# Side-chain changes in a minibinder against a putative pyridoxamine 5'-phosphate oxidase domain

The starting design is a 93-residue minibinder that rests its first two helices against a putative pyridoxamine 5'-phosphate oxidase domain protein from a marine sediment metagenome. Every structure and binding outcome described here is computed, not measured.

Target sequence: MSFEAFMKRACIQTAVYWNAPVAAEDGSNTFATPTEISCLWKDKITMMRDNDGKDIISKASVHVLEDIDEMGMLFLGTLADLSTAQKADPRKVSNAYEIKVFVKTPGRHLNGEFARRAML

Starting design: SSIDIVKDDLLLIIDVFNMYIDDDDDDDDDDDDDDDDDDDDDDDDYKILKKIAYEEAKELAEPFNIPVSLKKLSKKSILSLIYKLLEILDEMQ

Predicted complex (target, then binder):
Amino acid sequence: MSFEAFMKRACIQTAVYWNAPVAAEDGSNTFATPTEISCLWKDKITMMRDNDGKDIISKASVHVLEDIDEMGMLFLGTLADLSTAQKADPRKVSNAYEIKVFVKTPGRHLNGEFARRAML
Amino acid sequence: SSIDIVKDDLLLIIDVFNMYIDDDDDDDDDDDDDDDDDDDDDDDDYKILKKIAYEEAKELAEPFNIPVSLKKLSKKSILSLIYKLLEILDEMQ
């Protein structure tokens, strides 16, 4: 067994994930259809540094099993919890959060295992 | 070596476990024992995390014939177990 096997078993919560928005033909930013992903989510205020070295305050720590984009968004819940308008625009969801930092930490033996953490 | 890999796995498990499991209220009270275990009622999701961490530690210890048994699955007991495993593995190197 490995850390990866532990994480696969530990990520028992569901979150809704939106990729980073893209510019639409009319010049507005739009989000693609969100997906459900497995995660381990803790609402905990943490001080940390982002990839630019700036100090930030994170409202939650979320471990995931896949790479996700720092310009994306996360909501703890399922697609069924959201209306069509909310799925189309996560900025209409009061408890959907932009991913401020995504940290991918390799195992010390560089065996392809990663801890994947999004700070919101 | 295989011992180093297992130690790394245990350390990563501790890091995640500590982020998501709050301290158990009933572990720190020497005077007031046998209160309800609120962790069953608080978080079904986090209850399974304690079990998974224990089972992974037990499986990691098995090739080294290190006996693993806990009376109660709490944050304190699981962390104590994993730190003890790390000590034993360190001595085997």

Binder helix 1 runs from the target's His109, past Phe3 and Phe6, to His63 and Lys42. Helix 2 lies against the target's Phe6, Arg9 and Ile12. Mutations always refer to the binder, and each design is compared with the template, the best design up to that point.

## 1. I5E/L12M/M19D

In helix 1, Ile5 touches the target's His109, Leu12 its Phe3, and Met19 its His63 and Arg117. The I5E/L12M/M19D variant looks like a better binder in the prediction and becomes the template. Glu5 stays on His109, while Met12 extends to target Gly107 and Ala115. Asp19 forms a salt bridge with Arg117 and a hydrogen bond to target Ser61. A carboxylate plausibly suits this polar, positive patch, although the mutations cannot be credited separately.

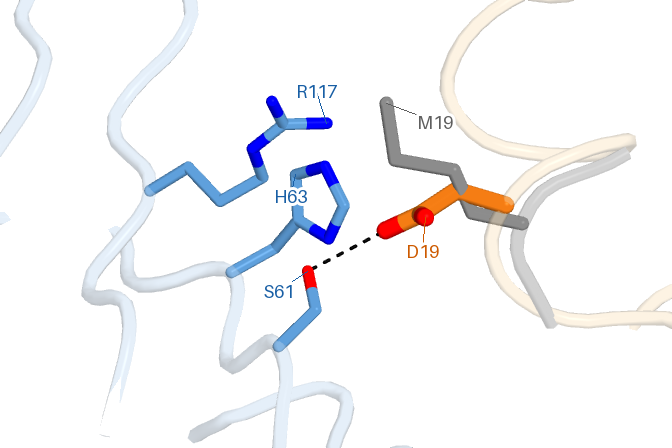
M19D beside target Ser61, His63 and Arg117, with the old side chain gray, the new one orange and target residues blue. The close-ups each come from a single predicted structure, whose polar contacts are dashed; the text follows the consensus of the predictions, so the two can differ.

## 2. Y20M

Tyr20, at the end of helix 1, lies against the target's Leu40, Trp41 and Lys42. After Y20M, the predicted affinity is much higher, and the mutation is carried forward. Met20 gives up Trp41 but reaches target His63 and forms a backbone hydrogen bond to Lys42. Binder Asp19 also gains a backbone hydrogen bond to target Lys44. A slim, flexible side chain probably lets this helix end settle more closely.

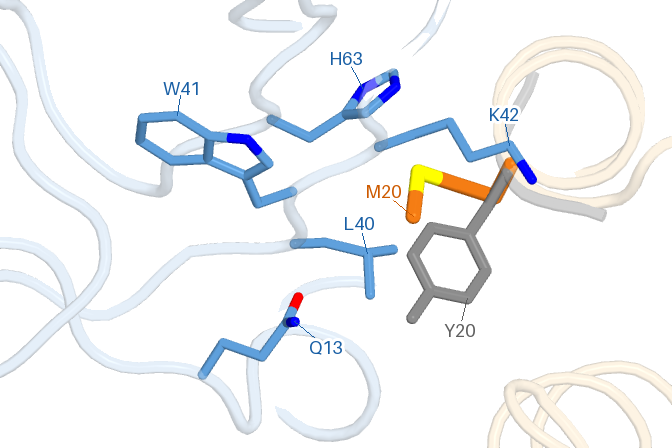
Y20M among target Leu40, Trp41, Lys42 and His63.

## 3. L11I/D15E/A53D

Leu11 grazes the target's Arg108, Asp15 has no lasting contact, and Ala53 brushes target Phe6. With L11I/D15E/A53D, the modelled complex seems far more loosely bound, and the template stands. No reliable pose emerges. Placing a charge beside Phe6 may be costly, as may putting a β-branched residue in helix 1.

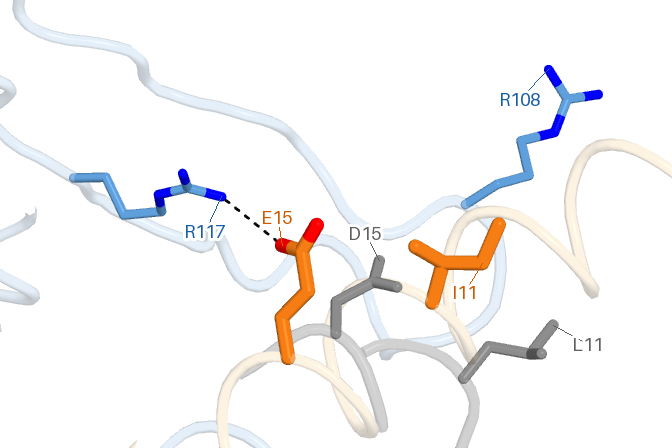
D15E and L11I near target Arg108 and Arg117.

## 4. K7I/M20Y/L60I

Lys7 makes no regular contact, Met20 meets the target's Leu40, Lys42 and His63, and Leu60 touches target Ser2. Put simply, K7I/M20Y/L60I is predicted to make the binder stick much less tightly, so it is dropped. Ile7 only grazes target Arg108, and Ile60 stays on Ser2. Tyr20 regains Trp41 but loses His63 and the backbone bond to Lys42. Given design 2, this reversal is the likeliest cause.

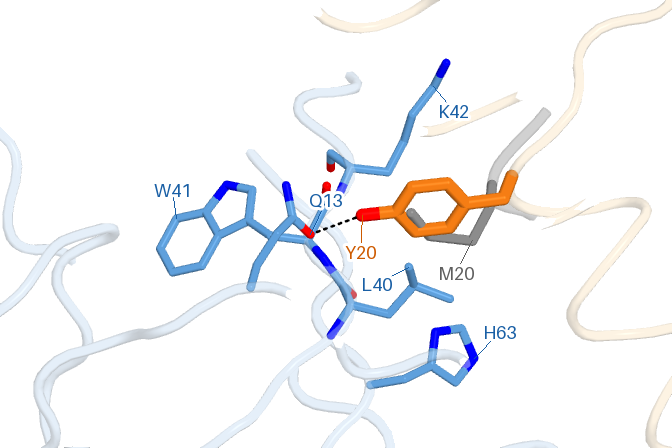
M20Y among target Leu40, Trp41, Lys42 and His63.

## 5. M20F

Met20, seated against the target's Leu40, Lys42 and His63, now changes alone. The M20F variant looks like a worse binder in the model and is not kept. Phe20 behaves like tyrosine, touching Trp41 while losing His63 and the backbone bond. Since phenylalanine has no hydroxyl, the rigid ring itself appears to be the difficulty.

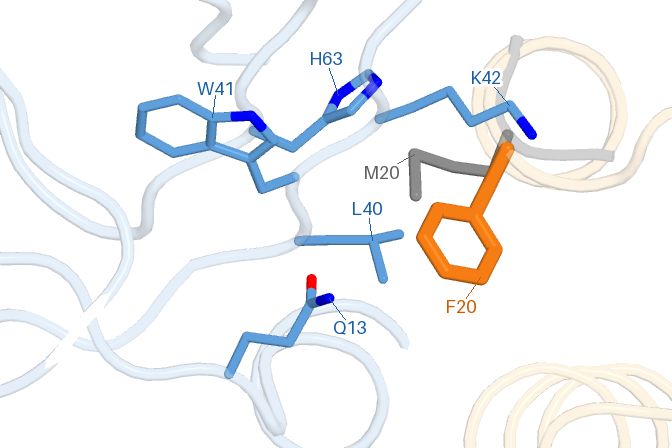
M20F among target Leu40, Trp41, Lys42 and His63.

## 6. E5Q/V16I/A53L

Glu5 contacts the target's His109, Val16 nestles among its Phe3, Phe6, Met7 and His63, and Ala53 skims Phe6. After E5Q/V16I/A53L, the computed affinity is lower, leaving the template unchanged. Gln5 hydrogen-bonds to target Asn111 instead. Leu53 now presses on Phe6, while Ile16 loses that ring. The added bulk may crowd an already filled site.

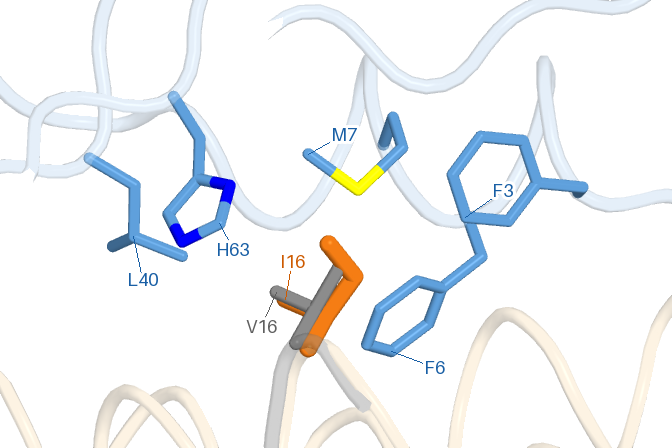
V16I with target Phe3, Phe6, Met7, Leu40 and His63.

## 7. E5V/I13L/I52W

Glu5 rests on the target's His109, Ile13 on its Phe6, and Ile52 on both Phe6 and Arg9. With E5V/I13L/I52W, the predicted complex seems much more loosely bound, and the variant is set aside. Its placement on the target is uncertain. Tryptophan may be too large for the space beside Phe6, though the other mutations could contribute.

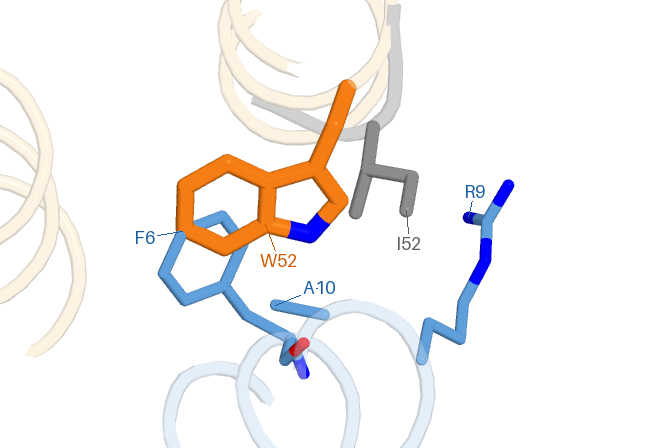
I52W overlaid on the template's pose, with target Phe6, Arg9 and Ala10.

## 8. D4A/I48M/I52F

Asp4 contacts the target's His109, Ile48 its Ile12, and Ile52 its Phe6 and Arg9. In short, D4A/I48M/I52F is expected to make the binder hold far less tightly, and the template remains. Again there is no dependable pose. A second setback with a ring at position 52 suggests limited room there, without isolating the cause.

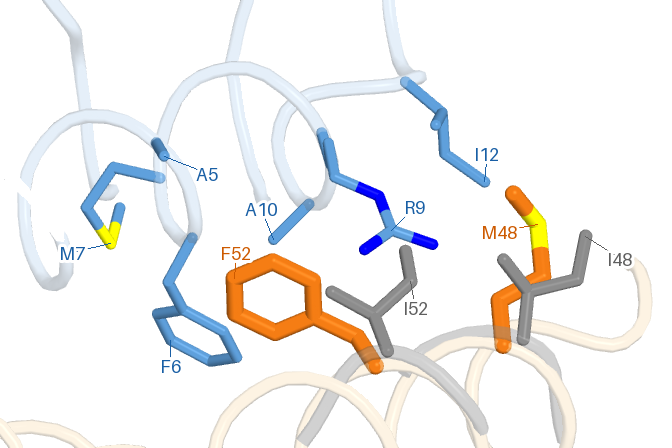
I52F and I48M overlaid on the template's pose, with target Phe6, Arg9, Ala10 and Ile12.

## 9. D9V/M12Y/E56Q

Asp9 touches the target's Ser2 and lies near its like-charged Glu113. Met12 covers target Phe3, Gly107 and Ala115, while Glu56 touches target Phe6 and pairs with Arg9. The D9V/M12Y/E56Q variant looks like a far worse binder in the prediction and is discarded. Val9 removes the charge repulsion, and Gln56 trades the salt bridge for a hydrogen bond. Tyr12 reaches target Phe6 and Met7 but leaves Gly107, and binder Asp8 loses contacts with Gly107 and Arg108. The larger ring may be nudging helix 1 out of place.

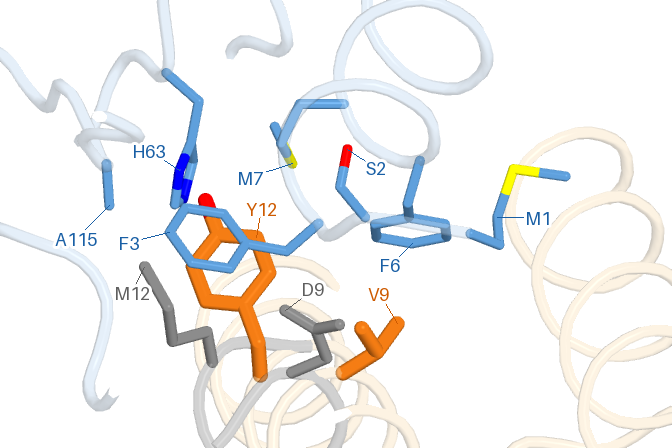
M12Y and D9V with target Ser2, Phe3, Phe6, Met7 and Ala115.

## 10. E5Y/D19K/M20R

Glu5 touches the target's His109, Asp19 pairs with its Lys44 and Arg117, and Met20 lies against its Leu40, Lys42 and His63. After E5Y/D19K/M20R, the modelled affinity is far lower, so the template is retained. No clear binding mode is found. Repulsion is a likely explanation, since the new lysine and arginine would face an already positive surface.

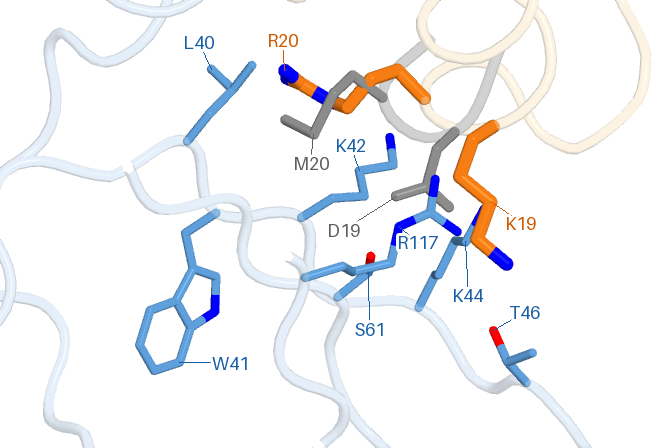
D19K and M20R overlaid on the template's pose, with target Leu40, Lys42, Lys44, Ser61 and Arg117.

## 11. E5S/D27E/E56A

Glu5 contacts the target's His109, Asp27 sits in a loop with no stable target contact, and Glu56 meets target Phe6 and Arg9. With E5S/D27E/E56A, the computed complex seems more tightly bound, and this design becomes the template. Neither Ser5 nor Glu27 engages the target steadily. Ala56 gives up the salt bridge and touches target Met1, as binder Glu59 now does, while binder Asp9 hydrogen-bonds to the backbone of target Phe3. The small alanine may help accommodate the target's N-terminus, though it is not tested alone.

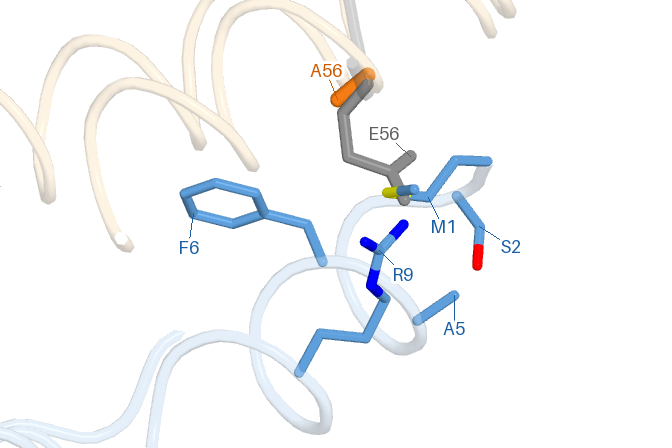
E56A with target Met1, Ser2, Ala5, Phe6 and Arg9.

## 12. D4L

Asp4 has no persistent target contact in this template. Put simply, D4L is predicted to leave the binder sticking about as before, and it is not adopted. Leu4 touches target His109, and binder Asp8 gains hydrogen bonds to the backbone of the same target loop. Contacts at this edge apparently add little.

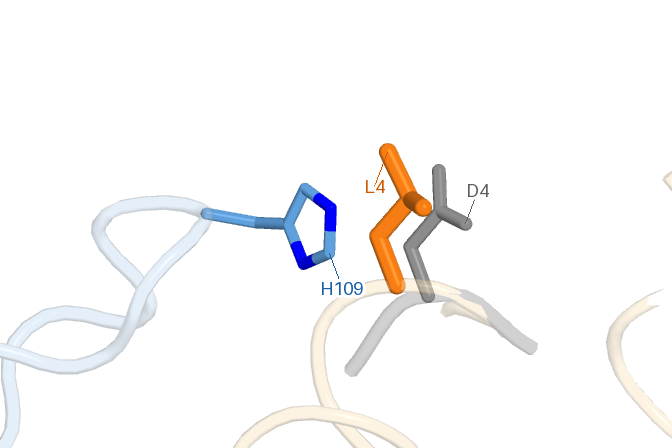
D4L beside target His109.

## 13. E59R

Glu59, in helix 2, rests against the target's Met1. The E59R variant looks like a much worse binder in the model, and the template stands. Its pose is unresolved, so contacts cannot explain the loss. Arginine might be repelled by the target's N-terminal amino group or disturb the packing around Met1.

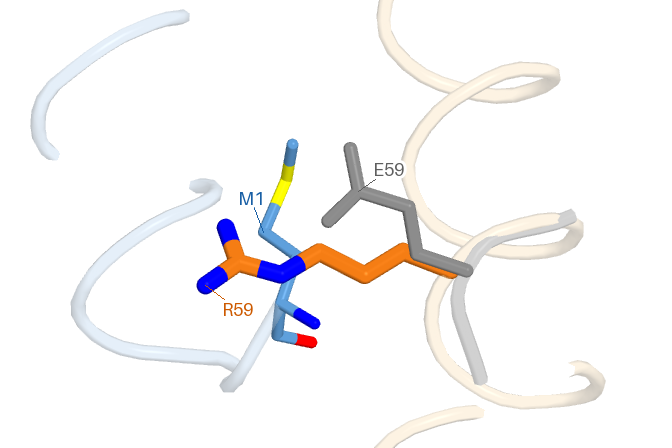
E59R overlaid on the template's pose, beside target Met1.

## 14. I13M/K50M/L86I

Ile13 sits against the target's Phe6, whereas Lys50 and Leu86 make no steady contact. After I13M/K50M/L86I, the expected affinity is lower, and the mutations are dropped. Met13 still meets Phe6, but binder Leu49 loses it, and Met50 and Ile86 remain off the interface. Looser packing around that ring, or within the binder, could be responsible.

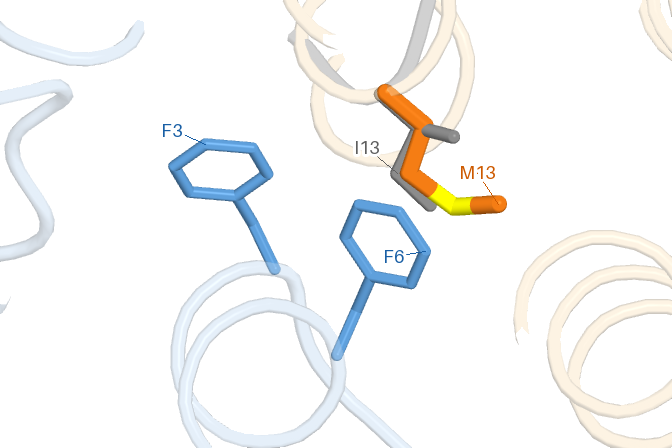
I13M beside target Phe3 and Phe6.

## 15. S5E

Ser5 has no lasting contact with the target. With S5E, the predicted complex seems about as tightly bound, so serine stays. Glu5 recovers its contact with target His109 to no evident benefit. This suggests that the gain in design 11 comes from E56A or D27E, of which only E56A lies at the interface.

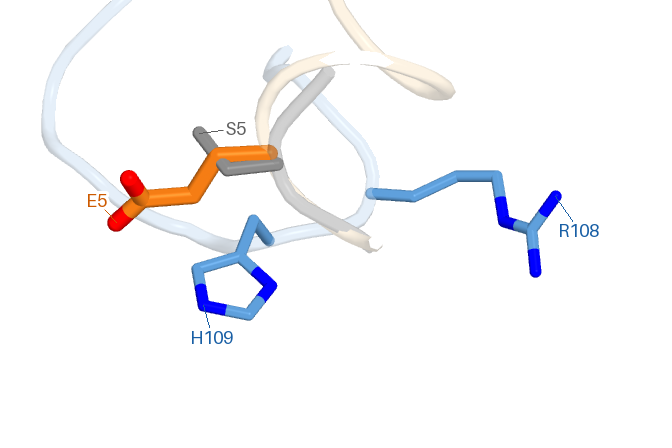
S5E near target Arg108 and His109.

## 16. S5Q/A56P/E59R

Ser5 does not engage the target, while Ala56 and Glu59 both touch its Met1. In short, S5Q/A56P/E59R is predicted to make the binder stick far less tightly, and it is not kept. The pose shifts: Gln5 meets target Arg108, Pro56 loses contact, and Arg59 hydrogen-bonds to target His109. E59R is already damaging alone, and proline probably distorts helix 2 as well.

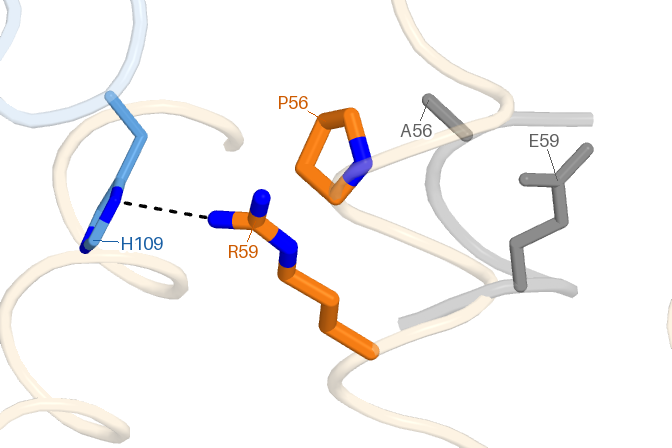
E59R and A56P with target His109, with the old binder overlaid on the new pose.

## What the target wants from a binder

The best design overall is design 11, which carries I5S/L12M/M19D/Y20M/D27E/E56A and is predicted to bind far better than the start.

Final design: SSIDSVKDDLLMIIDVFNDMIDDDDDEDDDDDDDDDDDDDDDDDDYKILKKIAYEAAKELAEPFNIPVSLKKLSKKSILSLIYKLLEILDEMQ

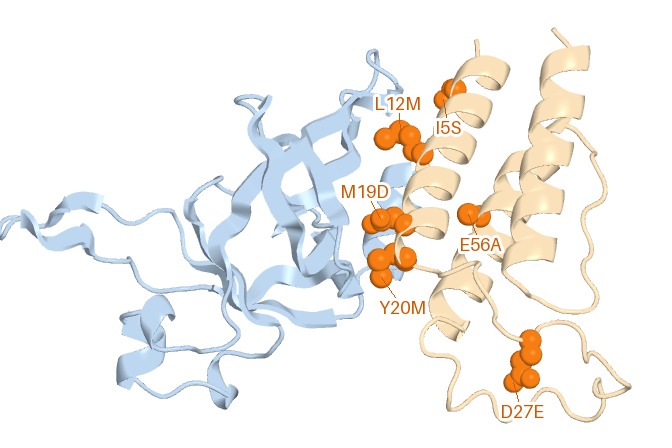
The final complex, with the target pale blue, the binder pale orange and side chains that differ from the start as orange spheres.

The predictions favor moderately sized aliphatic side chains over the target's Phe3, Phe6 and Met7, supplied by binder Met12, Ile13, Val16, Leu49 and Ile52. The clearest single gain is flexible methionine at position 20, where it outperforms both tyrosine and phenylalanine against target Leu40, Lys42 and His63.

Around this core, the models favor acidic residues facing the target's positive groups: binder Asp19 pairs with Arg117, Asp22 with Lys42, and Glu55 with Arg9. Beside target Met1, they favor keeping Glu59 and, less certainly, a small residue at position 56. Positions 4 and 5 appear tolerant, with little to gain from touching target His109.

The predictions argue against rings at position 20 and arginine at 59. On the weaker evidence of combined mutations, they also disfavor aromatics at 12 and 52, positive charges at 19 and 20, and proline in helix 2.